A binder for this site had to cover a partly greasy surface, made of strands, loops and a helix end, that also presented charged side chains and backbone polar groups. The chemical problem was to exclude water from it without leaving buried polar atoms unpaired.

The target was a DUF4258 domain-containing protein from Alphaproteobacteria, possibly a single domain of it: MTLYWTGHARDRLLERNLIMSDVLHVLKRGFVYEEAEPSTRHGLFKYAMESPTPNSGARTVRVVVVPDVGTVGLKIVTVMWKDEPRN

The starting design was a 94-residue minibinder: DDDSAAAVFAPHLPTFYRLFQSGDDDPVALVFFMQLFGVKKIPRSSKKDEEILIRELRRALKRFAKKVDLENATLEEVSKFIKKLAKIFKKFQQ

Computed backbone of the complex, before any changes:
């Protein structure tokens, strides 16, 4: 399996004082609570995986990913707090 | 369809088997299977229900690997296996 990091996702980590290991923790422990949305890739959905992490305390980190079975690749699109305002 | 999903999945069978070997990548393996079957959410699921689903998917894959050489599985064998996985997902969508 190959992980693909966007520049956007890396910027979002820095803005929140999160590190790459926090994202890896979400990938290992996370759960998908919300319905997946279409990604920019035709025919692929993006999934929001959510978990607290070692550096987040009680706050839940949300990692948005696009799994691609045809390449066994996982694109990490963005990172955010579950509780932050959206729109 | 199941035959198209089988064709996409078949070349990567050994890799998906390895993802389930440690248990450390279970949530990632699950989202790959959700993508494969076009599943946007597991309705009324809890963490416990997700863990049961993951366990059933892993068991099915291990049983398949005991009967079939994953490096040389035929498209027909993979298609039958994909149908079995789809049935497992259906139990959690009702």

Each effect reported here came from a computer's assessment of a predicted complex, so neither structures nor outcomes were measured.

Binder helix 2 lay against target Tyr47, Met49 and Pro67, helix 1 met the target loop around Val69, and helix 3 touched target Phe31. A script chose the edits, all in the binder. Each mutant was made from, and compared with, the best design so far, called the incumbent.

## Mutant 1

Together, p.Asp24Leu, p.Phe32Tyr, p.Lys40Tyr and p.Lys41Arg were expected to hurt badly. In helix 2, Phe32 had filled a patch spanning target Met1, Pro67 to Val69 and Val72 to Leu74. Tyr32 added backbone hydrogen bonds there but lost target Leu74, while the binder's loop residue Tyr40 could not keep lysine's salt bridge to target Glu35. Either change may have contributed. The starting design remained the incumbent.

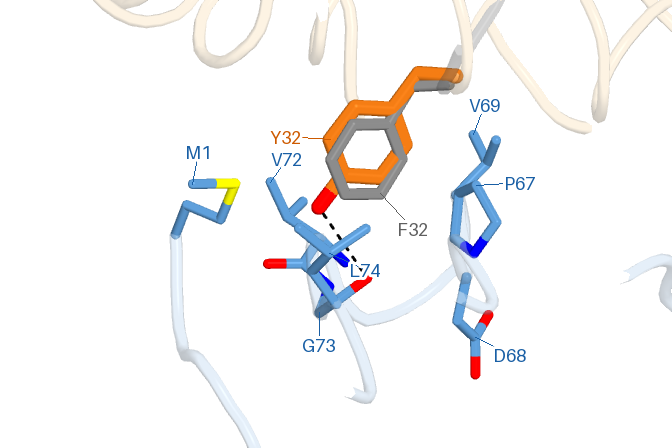
The p.Phe32Tyr edit near target Met1, Pro67 and Val72, with the old side chain gray, the new one orange and target residues blue. In every panel, a dashed line is a polar contact in that particular model; the text goes by what most predictions agree on, which may be fewer bonds.

## Mutant 2

Little change was expected from p.Asp2Pro, p.Val8Lys, p.Val28Ile and p.Glu50Ile. In the binder, Lys8 only grazed target Val69, where valine had packed. Ile28 kept target Met1 and Leu27 but not Leu74, and Ile50 still rested on target Phe31. These small rearrangements seemed tolerable, but none was kept.

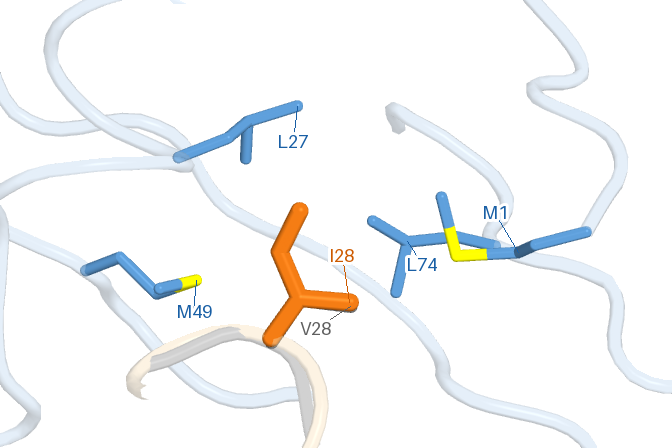
The p.Val28Ile edit beside target Met1, Leu27, Met49 and Leu74.

## Mutant 3

The pair p.Pro27Ala and p.Val31Ile was expected to make no real difference. Early in binder helix 2, Ala27 gave up proline's packing against target Lys28 and Arg29, while the larger Ile31 added target Tyr47 to its contacts with Met49 and Pro67. Loss and gain may have cancelled, and the incumbent stood.

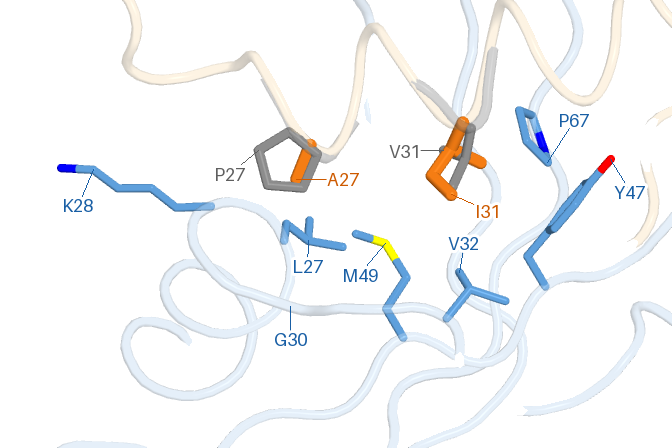
The p.Val31Ile and p.Pro27Ala edits among target Lys28, Tyr47, Met49 and Pro67.

## Mutant 4

Combining p.Pro27Asn with p.Glu50Gln was expected to help. Where binder Pro27 had only packed, Asn27 also hydrogen-bonded to the backbone of target Arg29 and Gly30. In helix 3, Gln50 stayed on target Phe31 and added a bond to the backbone of target Val32. Side-chain amides can both donate and accept hydrogen bonds, which probably suited this exposed backbone. Binder Asp24 also gained a salt bridge to target Lys28. Both edits were carried forward in the new incumbent.

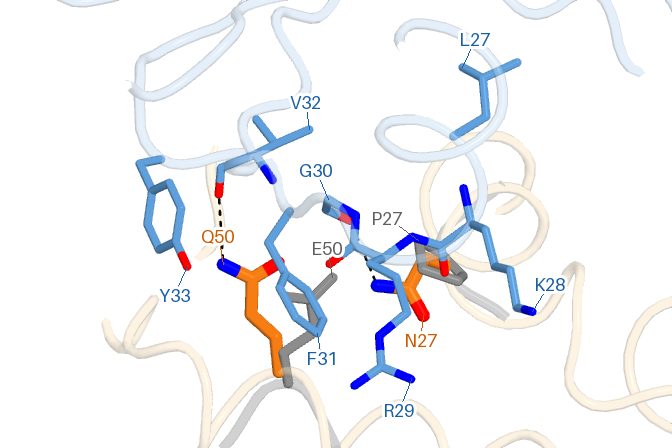
The p.Pro27Asn and p.Glu50Gln edits along target Arg29, Gly30, Phe31 and Val32.

## Mutant 5

Swapping two neighbours in helix 2, p.Met34Gln and p.Gln35Met, was expected to hurt severely. Binder Gln35 had hydrogen-bonded to the backbone of target Phe45 and Pro67. Met35 packed in the same place without those bonds, and both edited positions lost their backbone bonds to target Tyr47. Burying target backbone without a polar partner was a plausible cost. The swap was discarded.

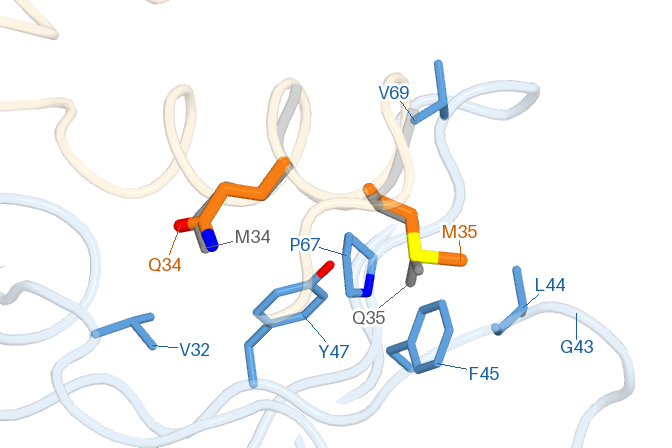
The p.Gln35Met and p.Met34Gln edits near target Phe45, Tyr47 and Pro67.

## Mutant 6

With p.Val8Ile, p.His12Asn, p.Leu19Met and p.Pro43Lys, the changes were expected to help. In binder helix 1, His12 had bonded to the backbone of target Gly70, whereas the shorter Asn12 reached that of Val69 as well. Ile8 kept the packing on target Val69, and Met19 settled against target Met1, which leucine had merely brushed. Binder Lys43 made no lasting contact. A closer fit of helix 1 was the likely gain, though no edit was isolated. All four entered the new incumbent.

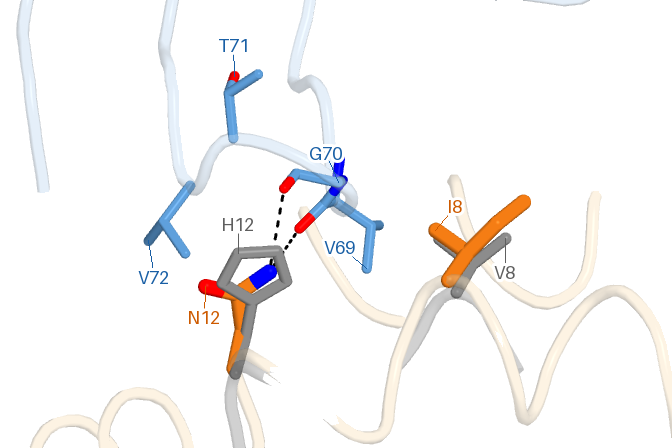
The p.His12Asn and p.Val8Ile edits against target Val69, Gly70 and Val72.

## Mutant 7

The edits p.Asn27Pro and p.Ser46Thr were expected to hurt. Binder Pro27 still packed locally but, having no hydrogen-bond donor, lost asparagine's bonds to the backbone of target Lys28, Arg29 and Gly30. Loop position 46 only skimmed target Tyr33 before and after, making the lost bonds the likelier cause. The incumbent was retained.

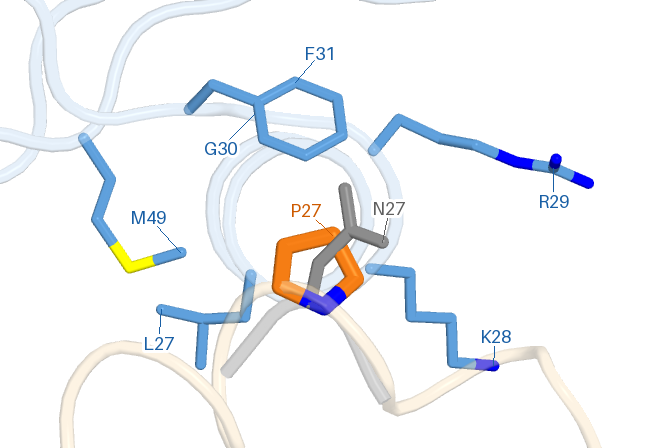
The p.Asn27Pro edit beside target Lys28, Arg29, Gly30 and Phe31.

## Mutant 8

Neither help nor harm was expected from p.Asp24Glu, p.Val31Thr, p.Leu36Phe and p.Val39Ala. Binder Thr31 kept target Met49 but left Tyr47, and Phe36 replaced leucine on target Val69. Binder Ala39 preserved the bond to target Tyr47, which used the binder's main chain. The salt bridges from binder positions 24 and 40 both vanished, suggesting that neither was essential. No edit was kept.

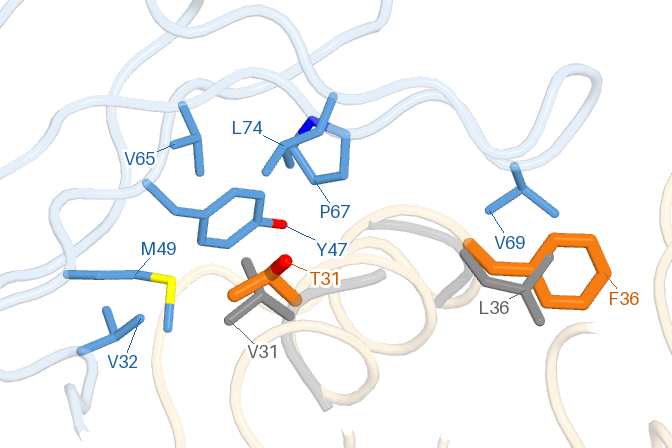
The p.Val31Thr and p.Leu36Phe edits near target Tyr47, Met49 and Val69.

## Mutant 9

The set p.Asp25Ser, p.Asn27Leu, p.Ser45Pro and p.Lys47Glu was expected to hurt greatly. Binder Leu27 packed on target Arg29 to Phe31 and made a main-chain bond to target Lys28, but its hydrocarbon side chain could not replace asparagine's hydrogen bonds. A new bond from binder Glu47 to target Tyr33 evidently did not compensate. Blame could not be apportioned, and the incumbent stayed.

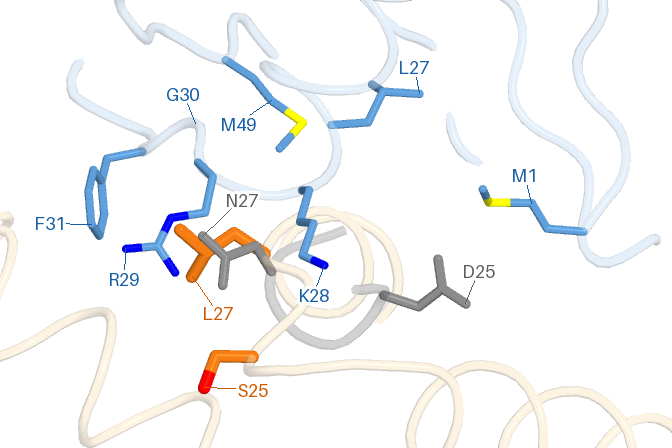
The p.Asn27Leu and p.Asp25Ser edits near target Met1, Lys28, Arg29 and Gly30.

## Mutant 10

Introducing p.Phe16Lys, p.Gly38Gln, p.Lys47Met and p.Gln50Ala was expected to hurt considerably. Binder Lys16 put a charge where phenylalanine had covered target Val69 and Val72, and nearby Asn12 lost its hydrogen bonds. Binder Ala50 gave up the bond to target Val32. These losses apparently outweighed a new bond from binder Gln38 to the backbone of target Gly43. The mutant was dropped.

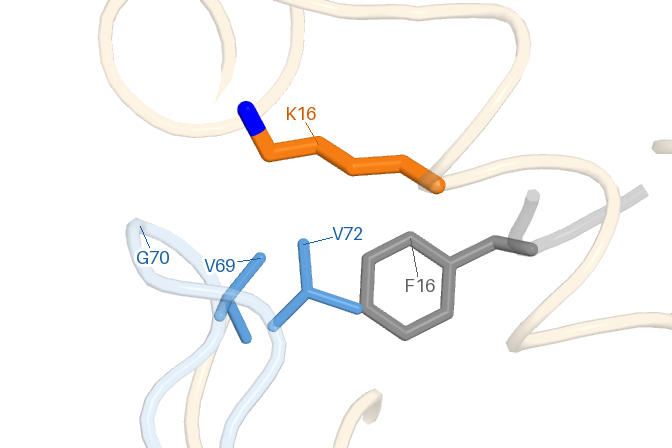
The p.Phe16Lys edit against target Val69, Gly70 and Val72.

## Mutant 11

The combination of p.Ile8Thr, p.Asn12Met, p.Phe32Trp and p.Lys40Val was expected to hurt sharply. Binder Trp32 gained backbone hydrogen bonds but left target Val69 and Leu74, and binder Phe16 came away from the target. As with tyrosine, the larger ring may have crowded this patch. However, binder Met12 also lost asparagine's bonds and Val40 the salt bridge, so the cause remained open. The incumbent held.

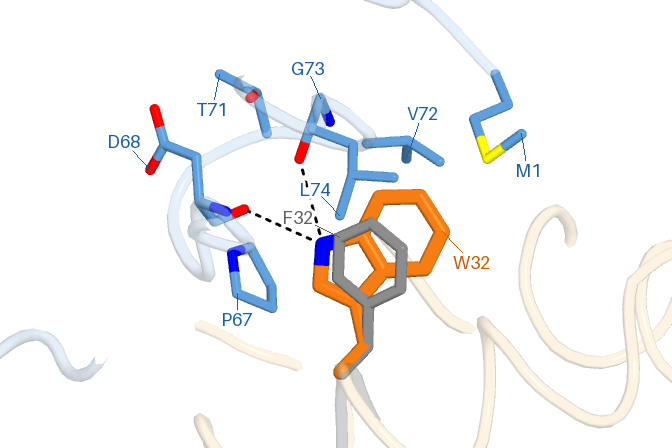
The p.Phe32Trp edit among target Met1, Pro67, Asp68, Gly73 and Leu74.

## Mutant 12

Two loop edits, p.Asp24Trp and p.Ser45Gln, were expected to hurt a great deal. Binder Trp24 abandoned aspartate's packing and salt bridge with target Lys28, while Gln45 added a bond to the backbone of target Tyr33. Since mutant 8 had tolerated losing that bridge, the contacts did not explain so large an effect. Neither edit was kept.

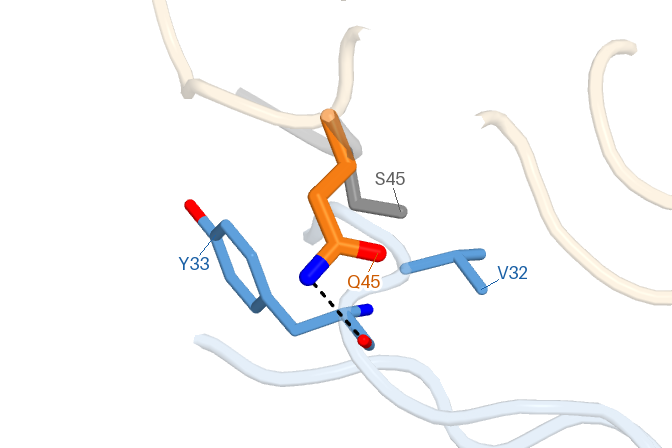
The p.Ser45Gln edit beside target Val32 and Tyr33.

## Mutant 13

Pairing p.Asn12Trp with p.Lys47Val was expected to hurt. Binder Trp12 spread over target Gly70 to Val72 and kept the bond to Gly70, but lost the one to Val69. Binder Met19 also left target Met1, so the bulky ring may have displaced helix 1. Binder Val47 remained on target Phe31 and added Tyr33. The incumbent was unchanged.

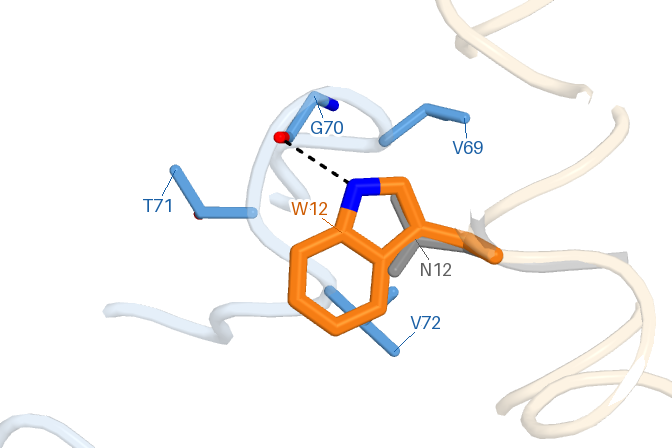
The p.Asn12Trp edit against target Val69, Gly70, Thr71 and Val72.

## Mutant 14

Made together, p.Val28Lys and p.Gln35Met were expected to hurt. Binder Met35 again lacked the bonds to the backbone of target Phe45 and Pro67, strengthening the case for glutamine. The binder's new Lys28 also brought a charge to target Met1, Leu27 and Leu74, probably an awkward setting for it. Both edits were set aside.

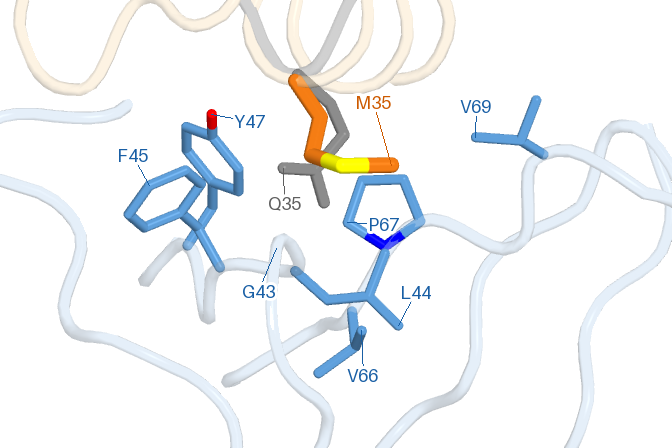
The p.Gln35Met edit among target Leu44, Phe45, Tyr47 and Pro67.

## Mutant 15

Taken as a group, p.Thr15Ile, p.Phe16Tyr, p.Asn27Pro and p.Ser45Pro were expected to hurt. Binder Ile15 kept threonine's contact with target Val72, and Tyr16 gained a bond to the backbone of target Val69 while Asn12 lost its own. Binder Pro27 once more removed the bonds to target Lys28 through Gly30, a likely cost shared with mutant 7. The incumbent remained.

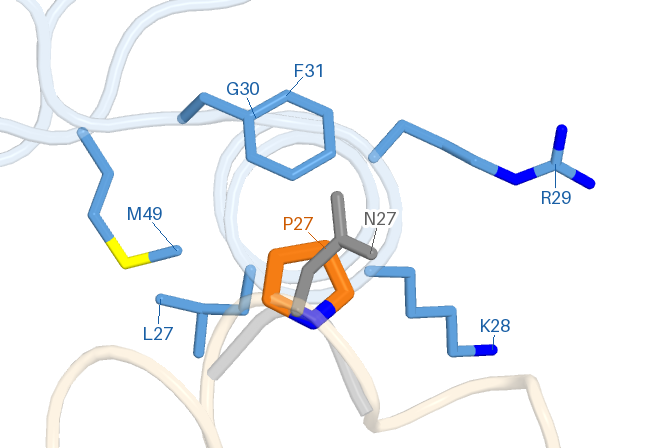
The p.Asn27Pro edit near target Lys28, Arg29, Gly30 and Phe31.

## Mutant 16

Applying p.Phe9Gln and p.Val28Phe was expected to hurt. Binder Phe28 traded valine's contact with target Leu74 for Leu27. Isoleucine had lost Leu74 harmlessly, so the ring's bulk was the better suspect. Binder Phe9 had hardly reached the target, but glutamine there might have loosened helix 1, where Asn12 lost its bond to target Val69. The edits were not kept.

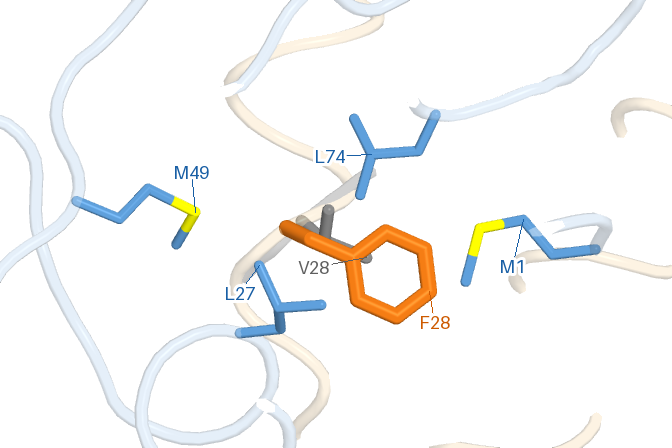
The p.Val28Phe edit beside target Met1, Leu27, Met49 and Leu74.

## Mutant 17

For p.Phe32Ile and p.Glu51Gln, the expected effect was negligible. Binder Ile32 kept only target Pro67, Val69 and Val72 from phenylalanine's broad footprint, and Gln51 stayed on target Phe31. The patch thus seemed to accept a smaller nonpolar side chain more readily than a larger, more polar ring. The incumbent was not replaced.

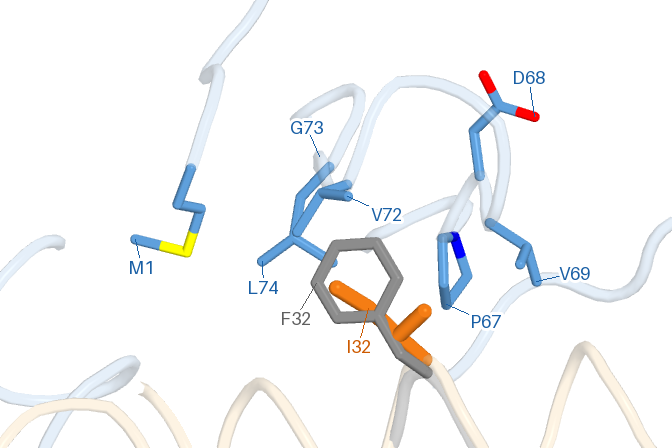
The p.Phe32Ile edit among target Met1, Pro67, Val69, Val72 and Leu74.

## The resulting design

Mutant 6 was the best overall, carrying p.Val8Ile, p.His12Asn, p.Leu19Met, p.Pro27Asn, p.Pro43Lys and p.Glu50Gln. Collectively these were expected to help greatly relative to the start, and the interface was predicted with confidence.

Its sequence was: DDDSAAAIFAPNLPTFYRMFQSGDDDNVALVFFMQLFGVKKIKRSSKKDQEILIRELRRALKRFAKKVDLENATLEEVSKFIKKLAKIFKKFQQ

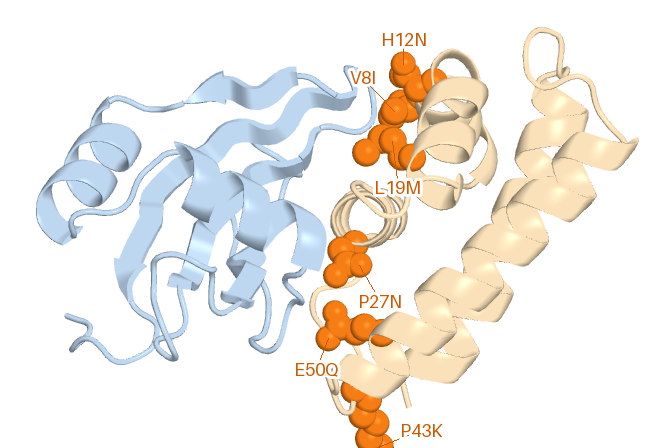
The whole final complex, with the target pale blue, the binder pale orange and side chains that differ from the start as orange spheres.

## What the target wanted

The predictions favored side-chain amides facing exposed target backbone. Binder Asn27 paired with target Lys28 to Gly30, Gln35 with target Phe45 and Pro67, Asn12 with target Val69 and Gly70, and Gln50 with target Val32. Support was firmest at binder positions 27, 35 and 12, though always from combined edits.

Between these anchors, the predictions favored nonpolar side chains of fitting size: phenylalanine or isoleucine at binder position 32 over target Pro67, Val69 and Val72, valine or isoleucine at 28 beside target Met1, and phenylalanine at 16 on target Val69 and Val72. Binder positions 31, 36 and 39 accepted modest changes, and individual salt bridges appeared dispensable.

The predictions argued against nonpolar replacements for the amides at binder positions 12, 27 and 35, lysine at 16 or 28, larger rings at 28 or 32, and bulky hydrophobic residues at 24. An extra hydrogen bond did not make up for a poorer fit elsewhere.